Variants of a minibinder against the molybdopterin synthase sulfur carrier subunit

The target is the molybdopterin synthase sulfur carrier subunit from Pseudomonadota.

Target sequence: MQTHKQIDVLYFASLAEQAGKDEERLSFDGDSLVALYQQLTERYNFRLAQHKIAVAINHEITDWDTPIQQGDIVAFIPPVAGG

Starting binder sequence: NLLKQRIEQIMLVKILNMVINAIEKLVPDEEKDLRDKLIKVLQDGIDLIEKGGKSADEVMAFAEKELKKVDPEAAAWIMPILDKLLEQLRRKLQ

Folding the sequences together gives this model.
Amino acid sequence: MQTHKQIDVLYFASLAEQAGKDEERLSFDGDSLVALYQQLTERYNFRLAQHKIAVAINHEITDWDTPIQQGDIVAFIPPVAGG
Amino acid sequence: NLLKQRIEQIMLVKILNMVINAIEKLVPDEEKDLRDKLIKVLQDGIDLIEKGGKSADEVMAFAEKELKKVDPEAAAWIMPILDKLLEQLRRKLQ
């Protein structure tokens, strides 16, 4: 059971603007996508609620209850601004 | 080099399918016509690889051109996702 993981996080659109970057590698304790997004929201003052965002692990859209594993690439994809 | 191009083609198909799934999840039924048009462009991109043997760069150029025709705002949303994921893959193949 691993408690410290090295992951890559990708940000897009307004999340990238708010984070000031489009990618970072970070050490994450735990395996929860919900907890990860909460931590990053606090750090970067993200304005979008979790339920409005699609999340992907390793290029596959996934559920928010999917556990994070060592080396994962986590992408947070905000909604399109509209047509 | 040829092997690297084939790996990029396979991975771009995966990336295109991921974005199709994101569009299905994030674009509501009230925008169904836009959703269908965006998905069609991305499906055509997959066909260019699988049936036409086009390179990843050729498909990226096709996607940008065709998405901008459908909706420039949607193109501005989709293309950075495709670009970043392909760039990340290319770094890992080095």
């Amino acid at each position: 059971m691993q408690t410290h993981k090295q992951i890559d996080v990708l940000y897009f659109a307004s999340l990238a603007e708010q984070a000031g970057k489009d990618e970072e590698r970070l050490s994450f304790d735990g395996d929860s996508l919900v907890a990860l997004y909460q931590q990053l929201t606090e750090r970067y003052n993200f304005r979008l609620a979790q339920h409005k965002i699609a999340v992907a692990i390793n290029h596959e859209i996934t559920d928010w209850d999917t556990p994070i594993q060592q080396g994962d690439i986590v992408a947070f994809i905000p909604p399109v601004a509209g047509g | 080099n040829l092997l690297k191009q084939r790996i990029e083609q396979i991975m771009l198909v995966k990336i295109l399918n991921m974005v199709i799934n994101a569009i299905e999840k994030l674009v509501p039924d009230e925008e169904k016509d836009l959703r269908d048009k965006l998905i069609k462009v991305l499906q055509d991109g997959i066909d260019l690889i699988e049936k036409g043997g086009k390179s990843a760069d050729e498909v990226m150029a096709f996607a940008e051109k065709e998405l901008k025709k459908v909706d420039p705002e949607a193109a501005a949303w989709i293309m950075p996702i495709l670009d970043k994921l392909l760039e990340q893959l290319r770094r890992k193949l080095q």

All structures and binding effects described here are computed predictions, not measurements.

1. Problem: In the starting design, our first incumbent, binder Lys84 on helix 4 lies against target Phe12 and forms salt bridges with Asp22 and Glu23. What does K84L do? Solution: The mutant scores far below the incumbent. Leucine touches target Leu10, Phe12 and Asp22, but the salt bridges are gone. Nonpolar contact seems a poor substitute for charge pairing here.

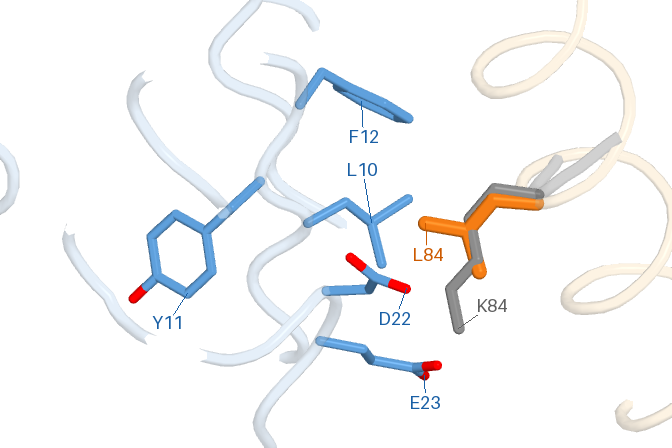
K84L is shown with the old side chain in gray, the new in orange, and target residues including Phe12, Asp22 and Glu23 in blue. These views use one predicted model apiece and draw its polar contacts as dashes; the text goes by what most predictions agree on, which may be fewer bonds.

2. Problem: Binder Asn21, on helix 1, rests against target Ile61. How does N21K fare? Solution: It scores about level with the incumbent, which stays. Lysine keeps the contact, while binder Lys14 gains a salt bridge to target Glu60 and binder Ala22 loses touch with target Ile61. These shifts may offset each other.

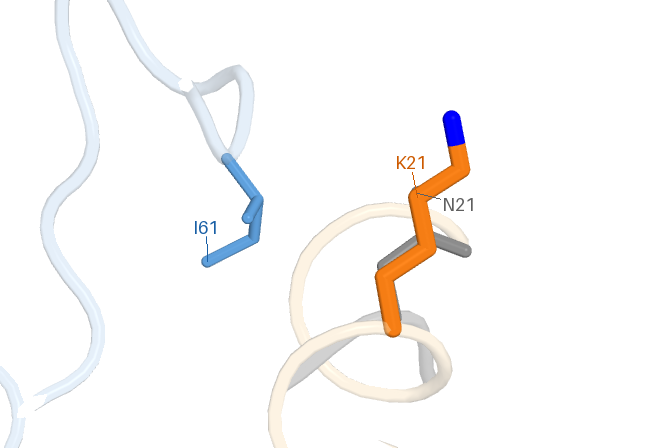
N21K is shown beside target Ile61.

3. Problem: Binder Asp71 sits in a loop with no steady target contact. Does D71H matter? Solution: The result is essentially a tie, and aspartate is retained. Histidine finds no steady partner either, which probably explains this, although binder Leu89 and Lys92 now reach target His59 and Ile73, respectively.

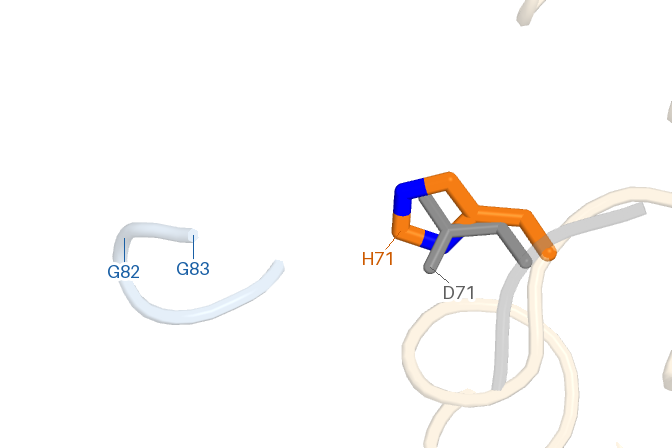
D71H appears with target Gly82 and Gly83.

4. Problem: On helix 1, binder Leu26 nestles against target Ala54 and Ile77. What follows from L26W? Solution: This mutant scores far below the incumbent. It cannot be placed reliably on the target, so its contacts are unknown. The indole ring may be too bulky for this nonpolar patch.

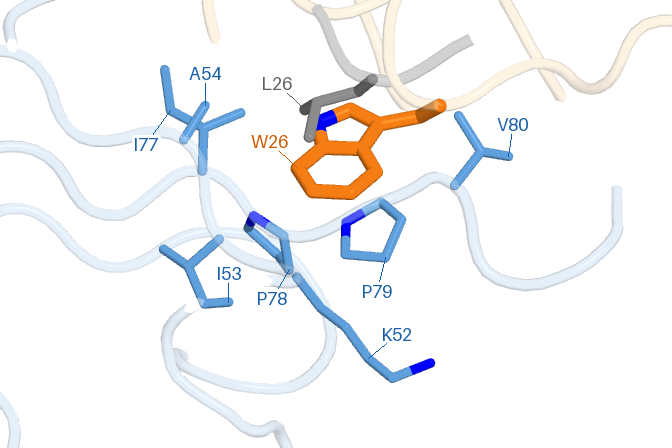
L26W is drawn with target residues including Ala54 and Ile77.

5. Problem: Binder Trp77, on helix 4, hydrogen-bonds to the backbone of target Pro78 and leans on Pro79 and Val80. What happens with W77F? Solution: Phenylalanine scores far below tryptophan, and the modelled complex becomes uncertain. The smaller ring has no NH to donate, so losing the hydrogen bond, along with some packing surface, is a likely cause.

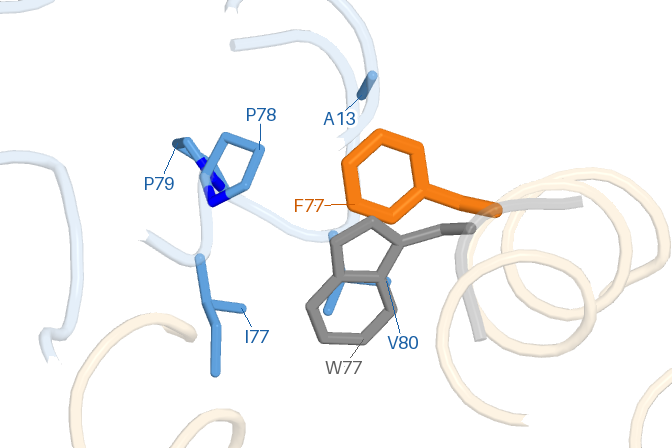
W77F is shown near target Pro78, Pro79 and Val80.

6. Problem: From helix 1, binder Met18 spreads over target Ala56, His59, Glu60, Ile61 and Ile77. Where does M18L land? Solution: It scores below the incumbent. Leucine holds on to target His59, Glu60 and Ile61 but misses Ala56 and Ile77, presumably because its branched side chain lacks methionine's reach and flexibility.

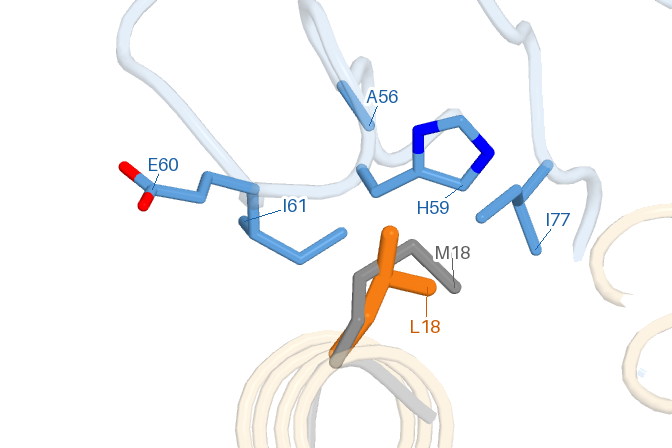
M18L appears among target Ala56, His59, Glu60, Ile61 and Ile77.

7. Problem: Binder Gln88, on helix 4, contacts target Leu10 and Ile73. What is the effect of Q88S? Solution: The mutant scores below the incumbent. Serine only grazes target His59 and Ile73 and is probably too short to cover this strand surface. New contacts elsewhere, including a backbone hydrogen bond between binder Leu85 and target His59, apparently do not compensate.

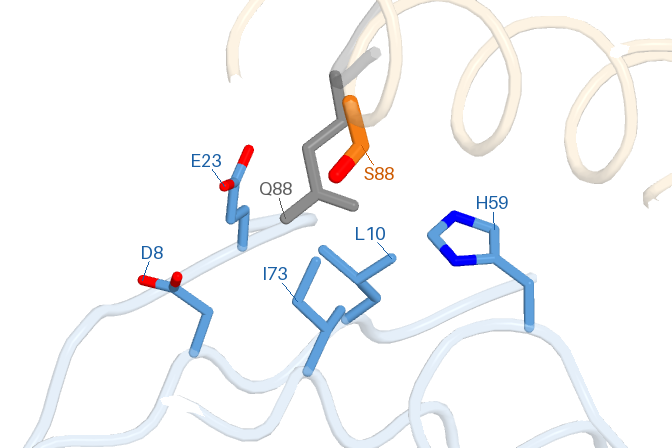
Q88S is drawn with target residues including Leu10, His59 and Ile73.

8. Problem: Binder Leu26 meets target Ala54 and Ile77, while binder loop residue Glu31 brushes target Gly83. How does L26H+E31P compare? Solution: The pair scores far below the incumbent and yields no dependable binding arrangement. Polar histidine may suit the nonpolar patch poorly, or proline may distort the loop; their effects cannot be separated.

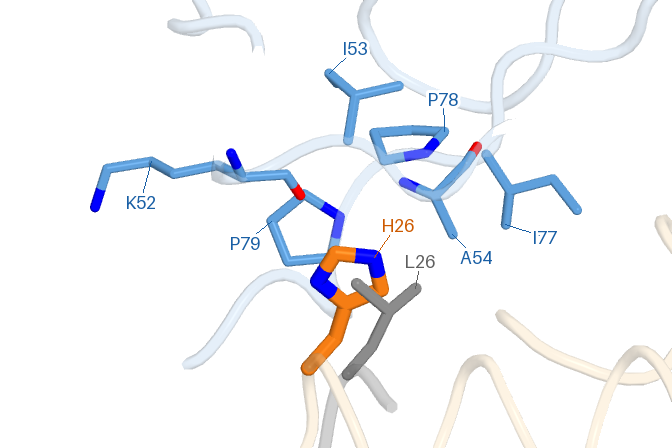
L26H is shown near target Ala54 and Ile77.

9. Problem: Binder Lys84 pairs with target Asp22 and Glu23 alongside Phe12. What comes of K84V? Solution: Valine scores far below lysine, leaving the binder's placement in doubt. Like leucine, it cannot form salt bridges, which is the likely shared cause. Its branching close to the backbone is also unfavorable in helices.

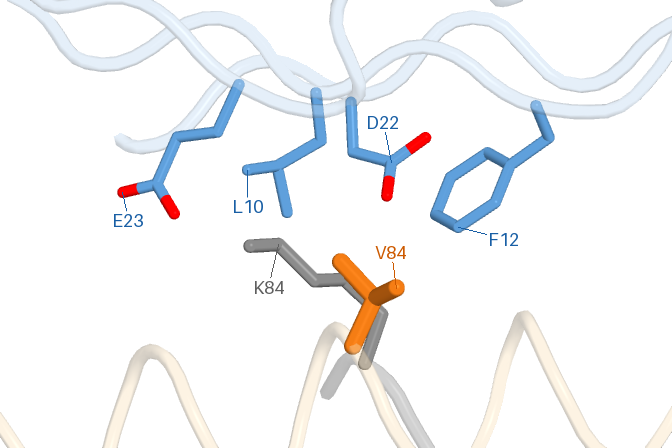
K84V appears with target Leu10, Phe12, Asp22 and Glu23.

10. Problem: Binder Met18 spans the target's His59 to Ile61 loop and reaches Ala56 and Ile77. What about M18A? Solution: It scores below the incumbent, which is still the starting design. Alanine makes only glancing contact with target His59 and Ile61. As with leucine, lost reach is a plausible explanation.

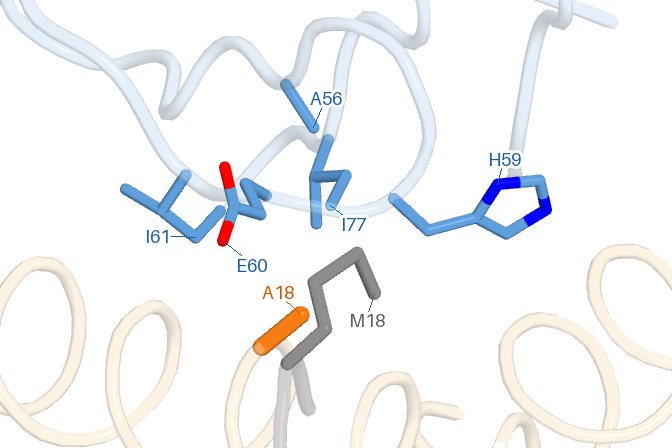
M18A is drawn among target Ala56, His59, Glu60, Ile61 and Ile77.

11. Problem: Binder Lys25, on helix 1, skims target Ala54, Ile61 and Thr62. What does K25I do? Solution: The mutant scores far above the incumbent and replaces it. Isoleucine merely brushes target Ile61, so contacts do not explain the gain. Removing a charge beside a largely nonpolar surface might help.

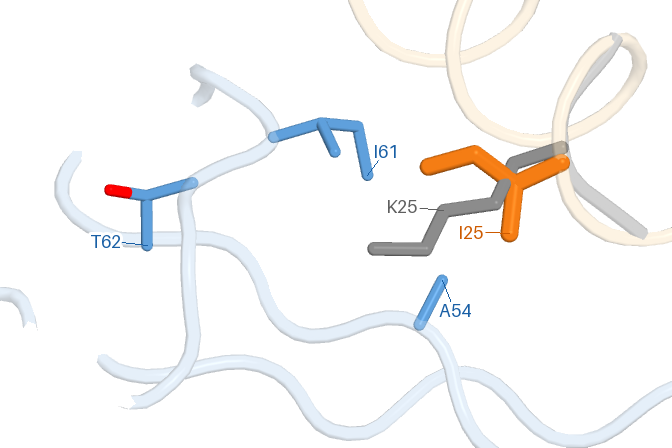
K25I is shown with target Ala54, Ile61 and Thr62.

12. Problem: Binder Leu85, on helix 4, sits against target His59. How does L85P fare? Solution: It scores above the incumbent and is carried forward with K25I. Proline keeps the contact, binder Ile81 gains target Ile77, and binder Lys84 adds packing against target Leu10 and Asp22, while binder Met18 loses target Glu60. Proline usually disrupts helices, but here a small bend may seat its neighbors better.

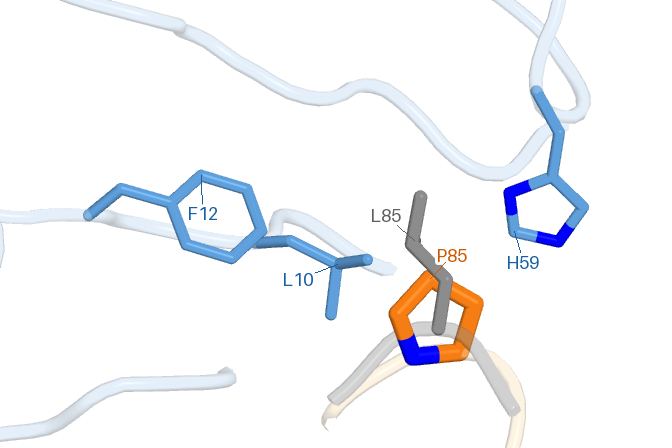
L85P appears with target Leu10, Phe12 and His59.

13. Problem: Binder Lys84 now lies along target Leu10 and Phe12 while bridging to Asp22 and Glu23. Where does K84E land? Solution: Glutamate scores far below the incumbent's lysine. The packing partners remain, but a negative charge now sits close to both target acids. Repulsion in place of attraction is the likely reason.

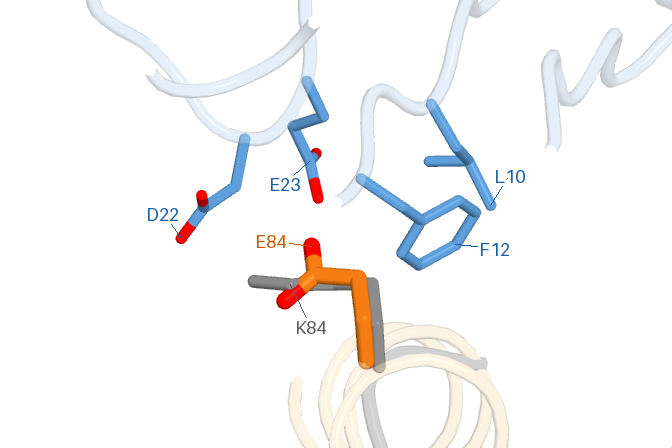
K84E is drawn beside target Leu10, Phe12, Asp22 and Glu23.

14. Problem: On helix 1, binder Lys14 hydrogen-bonds to the backbone of target Asn58 and runs along His59 and Glu60. What follows from K14T? Solution: This mutant scores far below the incumbent. Only a faint contact with target His59 survives, suggesting that threonine is too short to grip this loop.

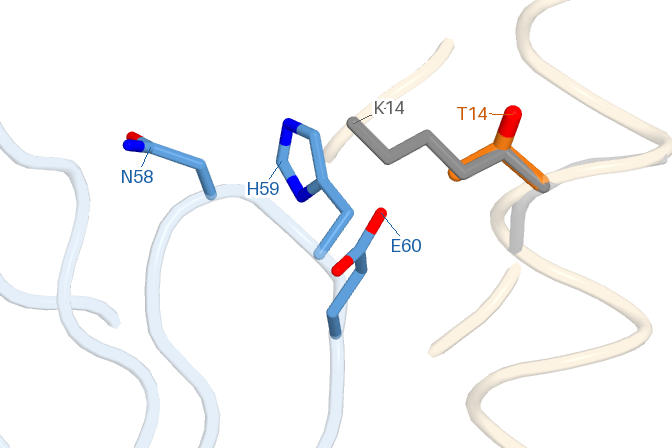
K14T is shown with target Asn58, His59 and Glu60.

15. Problem: Binder Lys84 engages target Leu10, Phe12, Asp22 and Glu23. What is the effect of K84A? Solution: Alanine scores far below lysine. It touches only target Phe12, and binder Glu73 loses its contact with target Val80. Every replacement tried here removes the positive charge, which points to the salt bridges as the key feature.

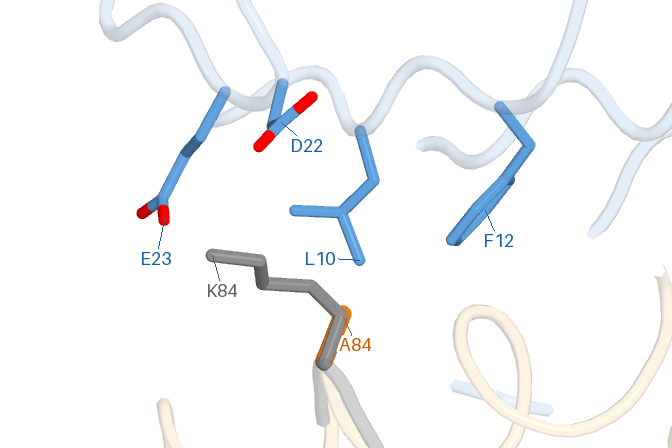
K84A appears near target Leu10, Phe12, Asp22 and Glu23.

16. Problem: Binder Ala22, on helix 1, touches target Ile61 and Ile77, and binder Pro85 meets target His59. How does A22F+P85L compare? Solution: Together they score far below the incumbent, with no trustworthy model of the complex. Restoring leucine undoes an earlier gain, and phenylalanine may crowd the space that alanine fits, though A22F is not tested alone.

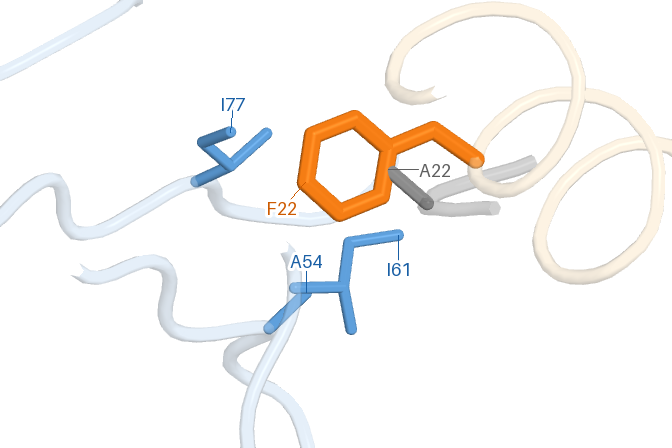
A22F is drawn with target Ala54, Ile61 and Ile77.

17. Problem: On helix 4, binder Ala74 has no steady target contact, and binder Gln88 rests on target Leu10. What comes of A74Y+Q88R? Solution: The mutant scores above the incumbent, and both changes are kept. Tyrosine reaches target Val80, while arginine lies on target Asp8 and Leu10 and forms salt bridges with Asp8 and Glu23. Binder Ala22 loses target Ile77. The added packing, the charge pairing or both could account for the gain.

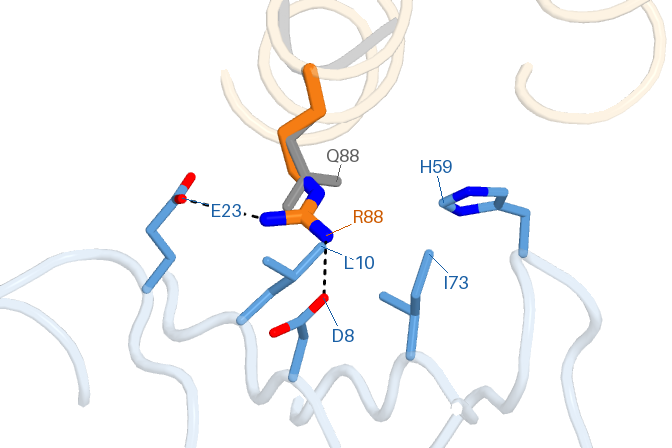
Q88R is shown with target residues including Asp8, Leu10 and Glu23.

The best design overall carries K25I+A74Y+L85P+Q88R. It scores far above the start, and its interface is predicted with confidence.

Final binder sequence: NLLKQRIEQIMLVKILNMVINAIEILVPDEEKDLRDKLIKVLQDGIDLIEKGGKSADEVMAFAEKELKKVDPEYAAWIMPILDKPLERLRRKLQ

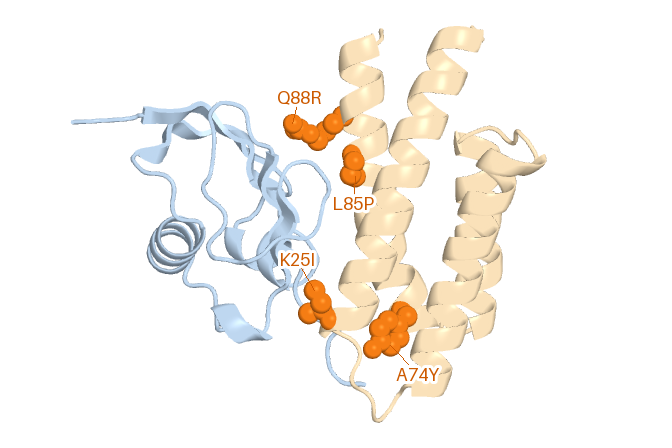
The final complex shows the target in pale blue and the binder in pale orange, with side chains that differ from the start as orange spheres.

What does this target want from a binder? On binder helix 4, the predictions favor long, positively charged side chains facing the target's Asp8, Asp22 and Glu23. Binder Lys84 has the strongest support, with Arg88 and Arg91 adding salt bridges. They also favor binder Trp77, which offers both a broad ring and a hydrogen bond to the target's Pro78 to Val80 loop. In this scaffold, proline is preferred to leucine at binder position 85, while Tyr74 and Arg88 are supported only as a pair.

On binder helix 1, the predictions favor Lys14 reaching the backbone of target Asn58, and nonpolar Met18, Ile25 and Leu26 facing the surface around target Ala54, Ala56, Ile61 and Ile77. They disfavor neutral or acidic residues at binder position 84, shorter side chains at 14, 18 and 88, phenylalanine at 77 and tryptophan at 26. Histidine at 26 and phenylalanine at 22 also look risky, though each appears only alongside another change.